# Mutating a minibinder against a HEAT repeat protein

Our target was a HEAT repeat domain-containing protein from the Terrabacteria group.

Target sequence: MERNYYSLPKLTEKEEVLEVLKNGTYEEIMILPLSLGEFFPDWKFAQNTCLKLAEHEDPAIRANAILGLAYIARNKRILEKKLVKPVILRNLKENTDYQWRIQDAIDDIAIFLKWKIVNV

Starting binder sequence: VNALELWLVMRELQIAIDNPKYRKESQAFAKALEADKSLTDEQVIERAKAFIKTTKRKMAEDALAQ

Backbone model:
């Protein structure tokens, strides 16, 4: 069986991101936080978009939003701790089906930004 | 849903492949996973998670040491 490896869309303009949020398929929205964290130049816009998606009704999208924050931490070495920390901790506790992904993201954030994050 | 989870772990593995220090080891791991046609997607995901967890920690520590 052949495994498919999707490339991340390289999104660098706010209009492209807003188009995905408004009209994107489930898969496009699912990977959007990763594209933002990997490629988007404006770290604060990327952070705030990921924080919005971390409130999404779909737990997989919420989990990927947290991973997008970890990509920002790796690439830009900055996040707004007061905004981000409560969101990542709530998702770790409540989004139990995706705890591996969320914990992996939190570990990266803690390492790159030198945050101390208490596990539940 | 499984296809997206598989894509995600393979994307995380690609980050290790892109790091020159870990490239050979990570490429060999990825090639072995793809070569084993008997593995289910769930088995591929579980094996990849273990490799990614240890390798990502090492890569993050290297990046911060610079």

Every structure and outcome here came from a model's prediction, and none from an experiment.

## 1. W7Y

We began in the binder's first helix, where W7 lay against target Y5, Y6, L8, I31 and L34 and hydrogen-bonded to the Y6 backbone. Tyrosine in its place was predicted to be highly advantageous, and this mutant became the running best.

The smaller ring kept only target Y6 and L8, and the pose shifted. Binder A3 reached target Y6 and binder D18 formed a salt bridge with target R74, while binder L64 left target I111 and F112. The benefit may have come from this reseating as a whole.

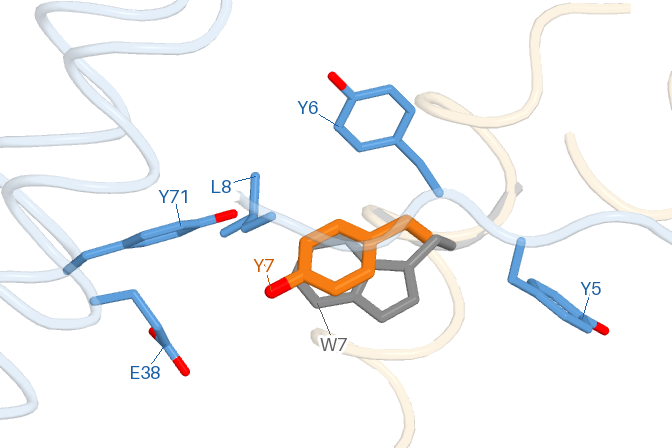
W7Y near target Y5, Y6 and L8, with the old binder laid onto the new pose, the old side chain gray, the new one orange and target residues blue. The close-ups each come from a single predicted structure, whose polar contacts are dashed; only those that persist from model to model count as bonds in the text.

## 2. Y7K+K53D

Binder Y7 now rested on target Y6 and L8, while K53, in helix 3, grazed target W100 and D107. Changing both was predicted to be severely damaging.

The lysine touched target Y5 and Y6 but lost L8, and the aspartate hydrogen-bonded to target W100. Either losing the ring's packing or placing an acid near target D107 could have been responsible.

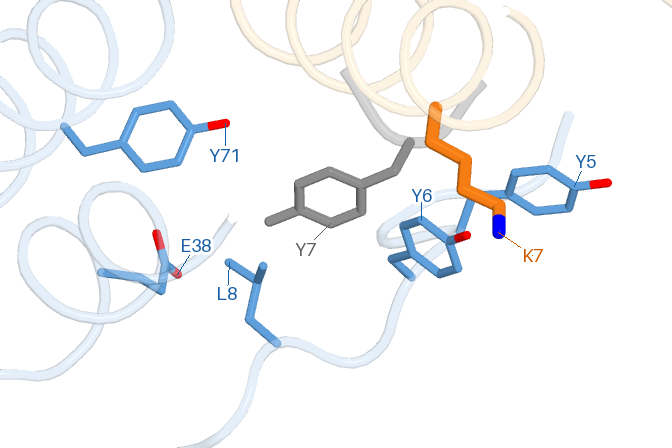
Y7K beside target Y5, Y6 and L8.

## 3. R11Y+A60R

In helix 1, R11 formed a salt bridge with target E38 and leaned on Y71, close to the target's positive R74. In helix 3, A60 touched target D107. The pair was predicted to be harmless but no improvement, so the running best stood.

The tyrosine hydrogen-bonded to target E38 and R74, and the new arginine paired with target D107. Packing lost along helix 1 may have offset these gains.

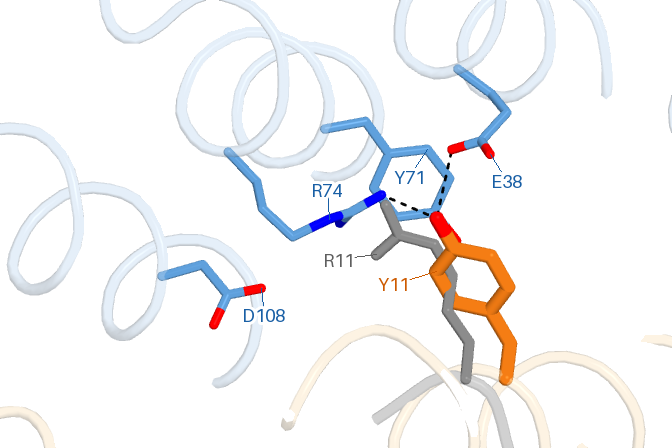
R11Y among target E38, Y71 and R74.

## 4. L4I+Q66F

Early in helix 1, L4 nestled against target Y6, M30 and I31; the binder's last residue, Q66, only brushed target K114. This mutant was predicted to be harmful.

Isoleucine lost target M30, and phenylalanine found no lasting partner. Branching nearer the backbone perhaps fitted that hydrophobic patch less well, though neither mutation was tested alone.

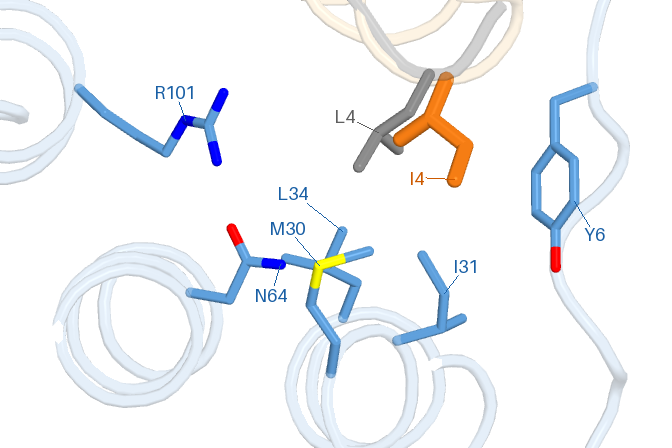
L4I with target Y6, M30 and I31.

## 5. E12Q+I15T

Further along helix 1, E12 sat close to two other acids, target D104 and D108, and binder I15 lay against target R74. These mutations were predicted to be helpful, and both were carried forward.

Glutamine hydrogen-bonded to both aspartates, and threonine touched target F112. Trading charge repulsion for hydrogen bonds was a plausible explanation, although the credit belonged to the pair.

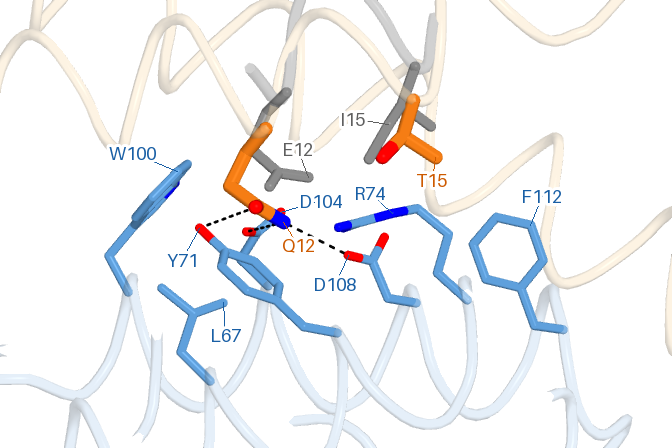
E12Q+I15T near target R74, D104, D108 and F112.

## 6. T40Y+M59H

T40, in a binder loop, made glancing contact with target R3, and M59, in helix 3, rested on target I111. Replacing them was predicted to be very harmful.

The tyrosine made no stable contact, histidine stayed on target I111, and binder K49 lost its backbone hydrogen bond to target W100. These modest changes did not explain so large a drop.

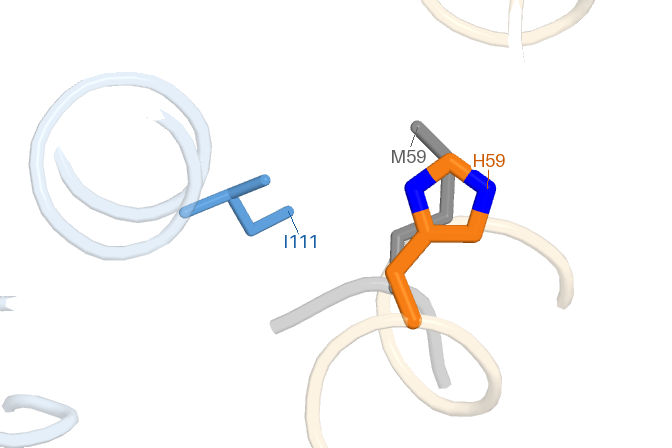
M59H beside target I111.

## 7. A60F

What about a large ring at binder A60, which by now only skimmed target D107, A110 and I111? It was predicted to be tolerated, with no real change, and was not kept.

Phenylalanine settled onto target A110 and I111, but binder K56 lost its packing with target D107, as did binder A63 with target I111. The gains and losses may simply have cancelled.

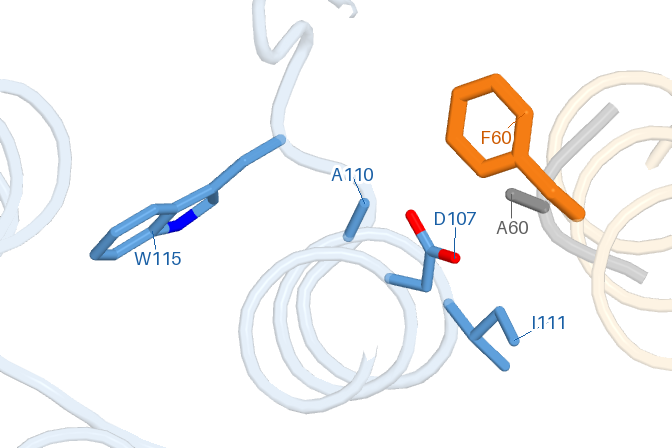
A60F near target D107, A110 and I111.

## 8. R11W+Q12L

Binder R11 held its salt bridge to target E38, and its neighbour Q12 hydrogen-bonded to target D104 and D108. Making both hydrophobic was predicted to be strongly damaging.

Tryptophan lay on target Y71, leucine scarcely reached target W100 and D104, and those polar bonds were gone. The target's acids were probably left facing side chains that compensated poorly for displaced water.

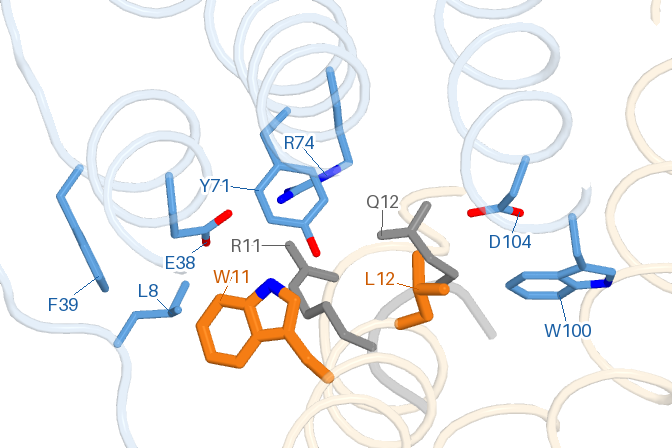
R11W+Q12L among target E38, Y71, W100 and D104.

## 9. M10Q+T15D

Still in helix 1, M10 touched target M1, and T15 touched target F112. Together, the two mutations were predicted to be very harmful.

Glutamine kept the M1 contact. Aspartate gained a salt bridge to target R74, but it left F112 and sat near target D108, which lost its hydrogen bond from binder Q12. An acid beside the acidic patch seemed the likelier cause.

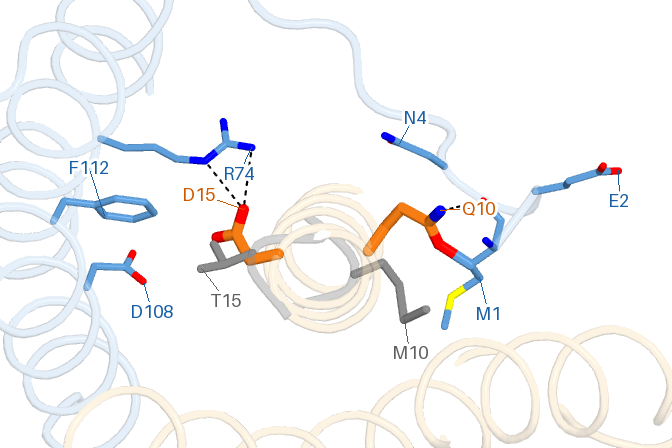
M10Q+T15D with target M1, R74, D108 and F112.

## 10. Y7L+D41Y

Binder Y7 contacted target N4, Y6 and L8, while D41, in helix 3, formed a salt bridge with target R3. This mutant was predicted to be harmless, roughly level with the running best, which stayed in place.

Leucine lay against target Y5 and Y6, and the new tyrosine had no steady partner. Apparently an aliphatic side chain could serve at position 7, and the salt bridge was dispensable in this pairing.

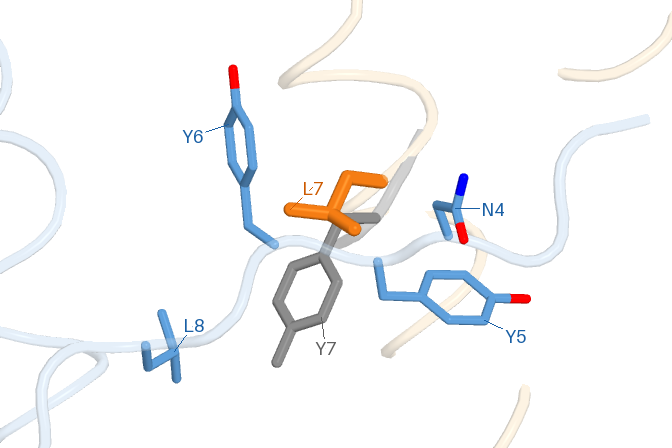
Y7L against target N4, Y5, Y6 and L8.

## 11. T15I+R57G

Binder T15 still touched target F112, whereas R57, in helix 3, had no persistent contact. The combination was predicted to be advantageous and became the running best.

Isoleucine, the starting residue, now spanned target R74 and F112, and glycine just grazed target D107. Binder A3 gained a backbone-to-backbone hydrogen bond with target Y6, and binder E5 regained its salt bridge to target R101. Fuller packing at position 15 may have helped, but so might removing the arginine.

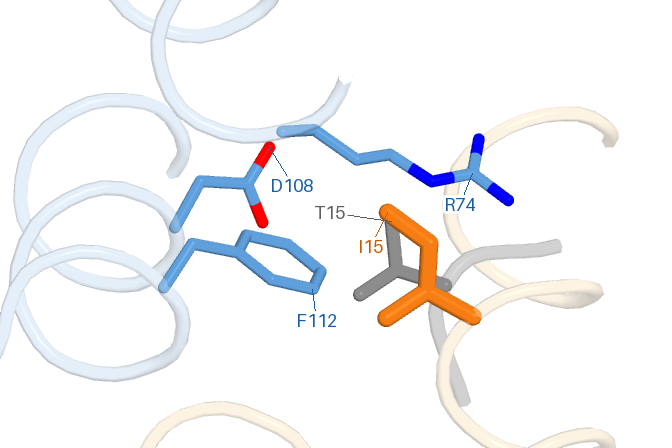
T15I near target R74, D108 and F112.

## 12. V44Y+A60K

Along helix 3, V44 rested against target R3 and A60 against target D107. Enlarging both was predicted to be damaging.

Tyrosine added a hydrogen bond to target Y5, and lysine a salt bridge to target D107. However, binder V9, K49 and I52 each lost an interaction with target W100, which probably outweighed the new bonds.

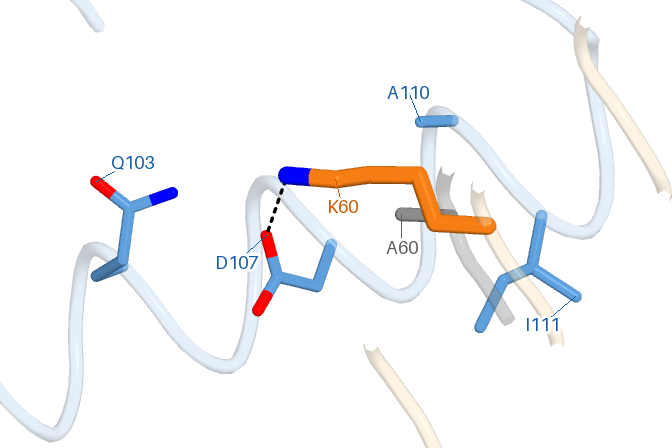
A60K beside target D107 and A110.

## 13. M10K+Q12S

Back in helix 1, M10 now lay on target Y5, and binder Q12 hydrogen-bonded to target D104 and D108. This pair was predicted to be helpful, and both mutations joined the running best.

Lysine kept the Y5 contact, serine bonded to D104 alone, and binder A63 reached target K114. A small polar group apparently sufficed at position 12, but the contacts did not clearly account for the gain.

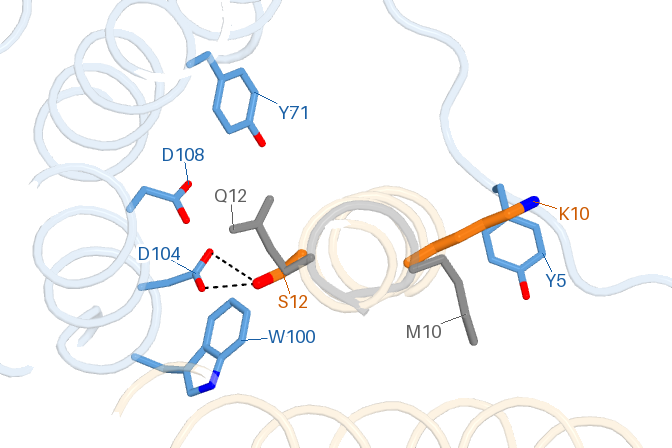
M10K+Q12S with target Y5, D104 and D108.

## 14. R11Y+M59I

Binder R11 still paired with target E38 and leaned on Y71, and binder M59 touched target I111. The substitutions were predicted to be tolerated, without benefit, and were left behind.

Tyrosine hydrogen-bonded to target E38 and lay against Y71 and R74, while isoleucine kept target I111. As in mutant 3, a ring with a hydroxyl seemed able to stand in for arginine.

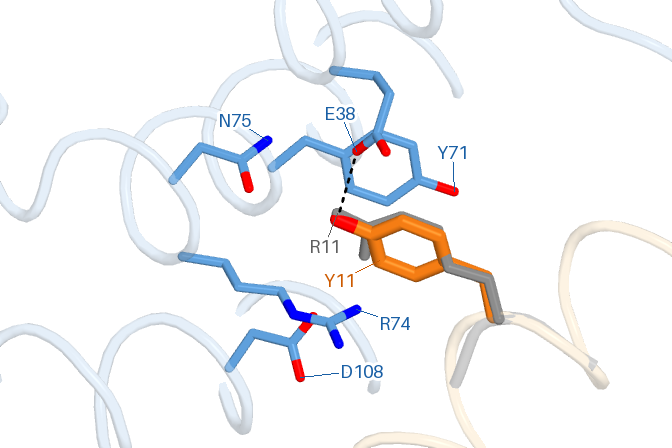
R11Y near target E38, Y71 and R74.

## 15. S12I

Here just one residue changed: binder S12, which hydrogen-bonded to target D104. Isoleucine was predicted to be harmful.

It pressed against target W100 and D104 without that bond, and binder K49 and I52 lost interactions with W100. In line with mutant 8, this suggested that the site preferred a hydrogen-bond donor to hydrophobic bulk.

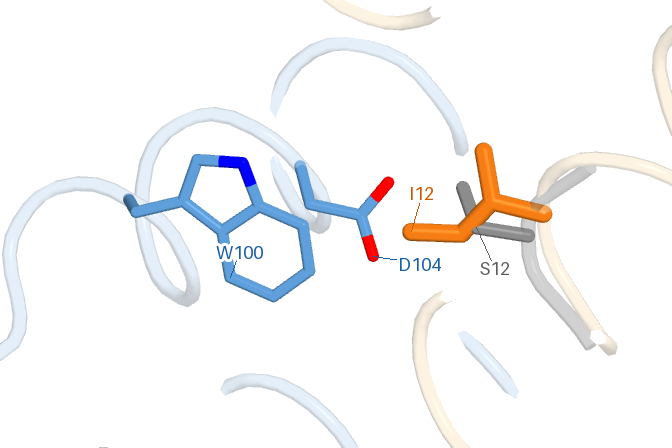
S12I beside target W100 and D104.

## 16. L4K+I15L

Binder L4 sat on target M30 and I31, and binder I15 on target R74 and F112. Mutating them together was predicted to be damaging.

Lysine kept its neighbours and added target Y6 and a salt bridge to target E27, while leucine touched the same residues as isoleucine. The contacts alone gave no explanation; charge on a hydrophobic patch, or a poorer fit at position 15, may have been the cost.

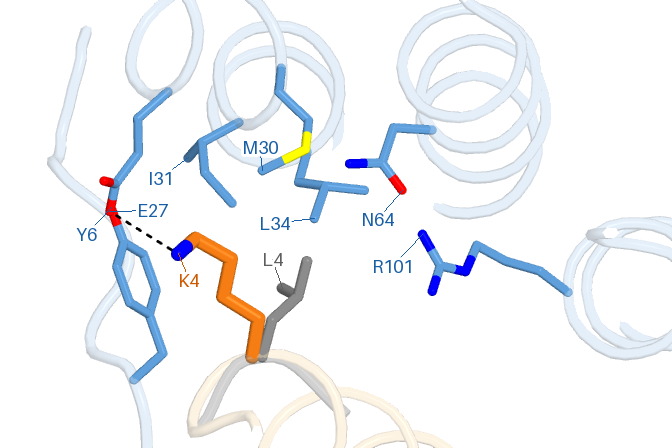
L4K among target Y6, E27, M30 and I31.

## 17. V1S+L8I

The binder's first residue, V1, had no regular contact, while its L8, in helix 1, lay against target L67 and R101. The mutant was predicted to be harmless, making little difference, and the running best was unchanged.

Serine stayed free, and isoleucine additionally reached target L34 and W100. Either hydrophobic isomer seemed to fill this site adequately.

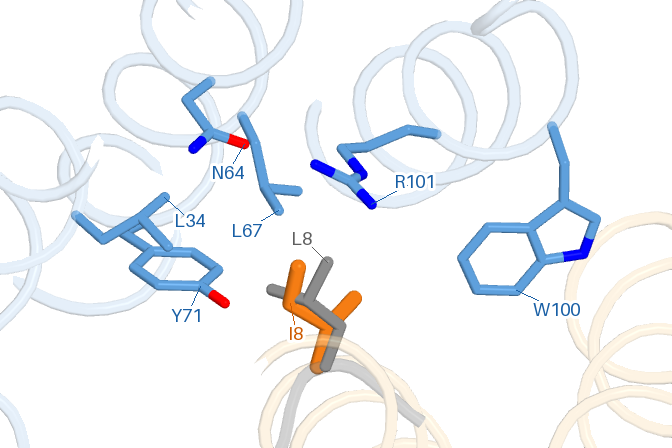
L8I near target L34, L67, W100 and R101.

## 18. K49R+G57A

In helix 3, K49 lay along target W100 and hydrogen-bonded to it through its own backbone, while binder G57 hardly met target D107. These mutations were predicted to be tolerated but neutral, and neither was kept.

Arginine preserved both interactions with W100, though near the target's positive R101, and alanine remained peripheral. A bond made by the backbone presumably depended little on this side-chain swap.

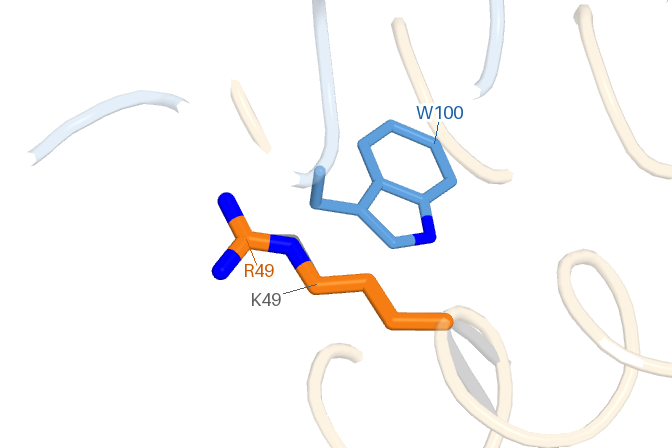
K49R beside target W100.

## What the predictions favored

The best design overall was mutant 13, which differed from the start by W7Y+M10K+E12S+R57G. Together these mutations were predicted to be highly advantageous, and the interface was modelled with confidence.

Final binder sequence: VNALELYLVKRSLQIAIDNPKYRKESQAFAKALEADKSLTDEQVIERAKAFIKTTKGKMAEDALAQ

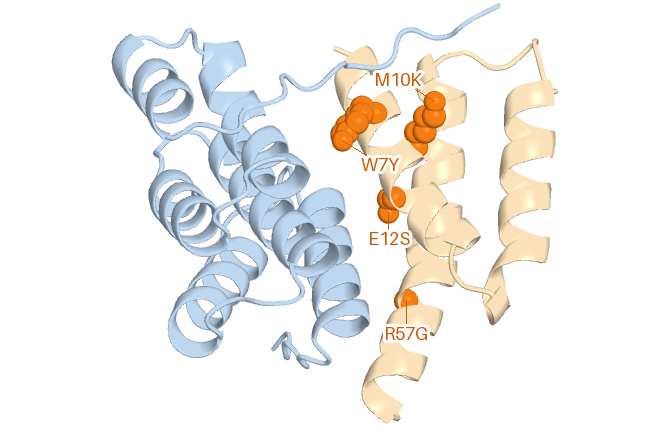
The whole final complex, with the target pale blue, the binder pale orange and side chains that differ from the start as orange spheres.

So what did this target want? Along binder helix 1, the predictions favored leucine at position 4 against target M30 and I31, a hydrophobic residue at 8 against target L67, and isoleucine at 15 against target R74 and F112. At position 7, tyrosine far outdid tryptophan, and leucine was tolerated in a pair. Position 11 suited arginine or tyrosine, either able to bond to target E38, and position 12 suited a neutral hydrogen-bond donor, serine or glutamine, facing target D104.

On helix 3, the favored design held K49 and I52 against target W100, and binder M59 against target I111. Binder K56 paired with target D104 and D108, although it was never varied.

The predictions disfavored hydrophobic bulk at position 12. Less certainly, because the mutations came in pairs, they also disfavored lysine at 4 or 7 and acids near target D104, D107 and D108. An extra salt bridge was no guarantee of better predicted binding, particularly when existing packing was lost along with it.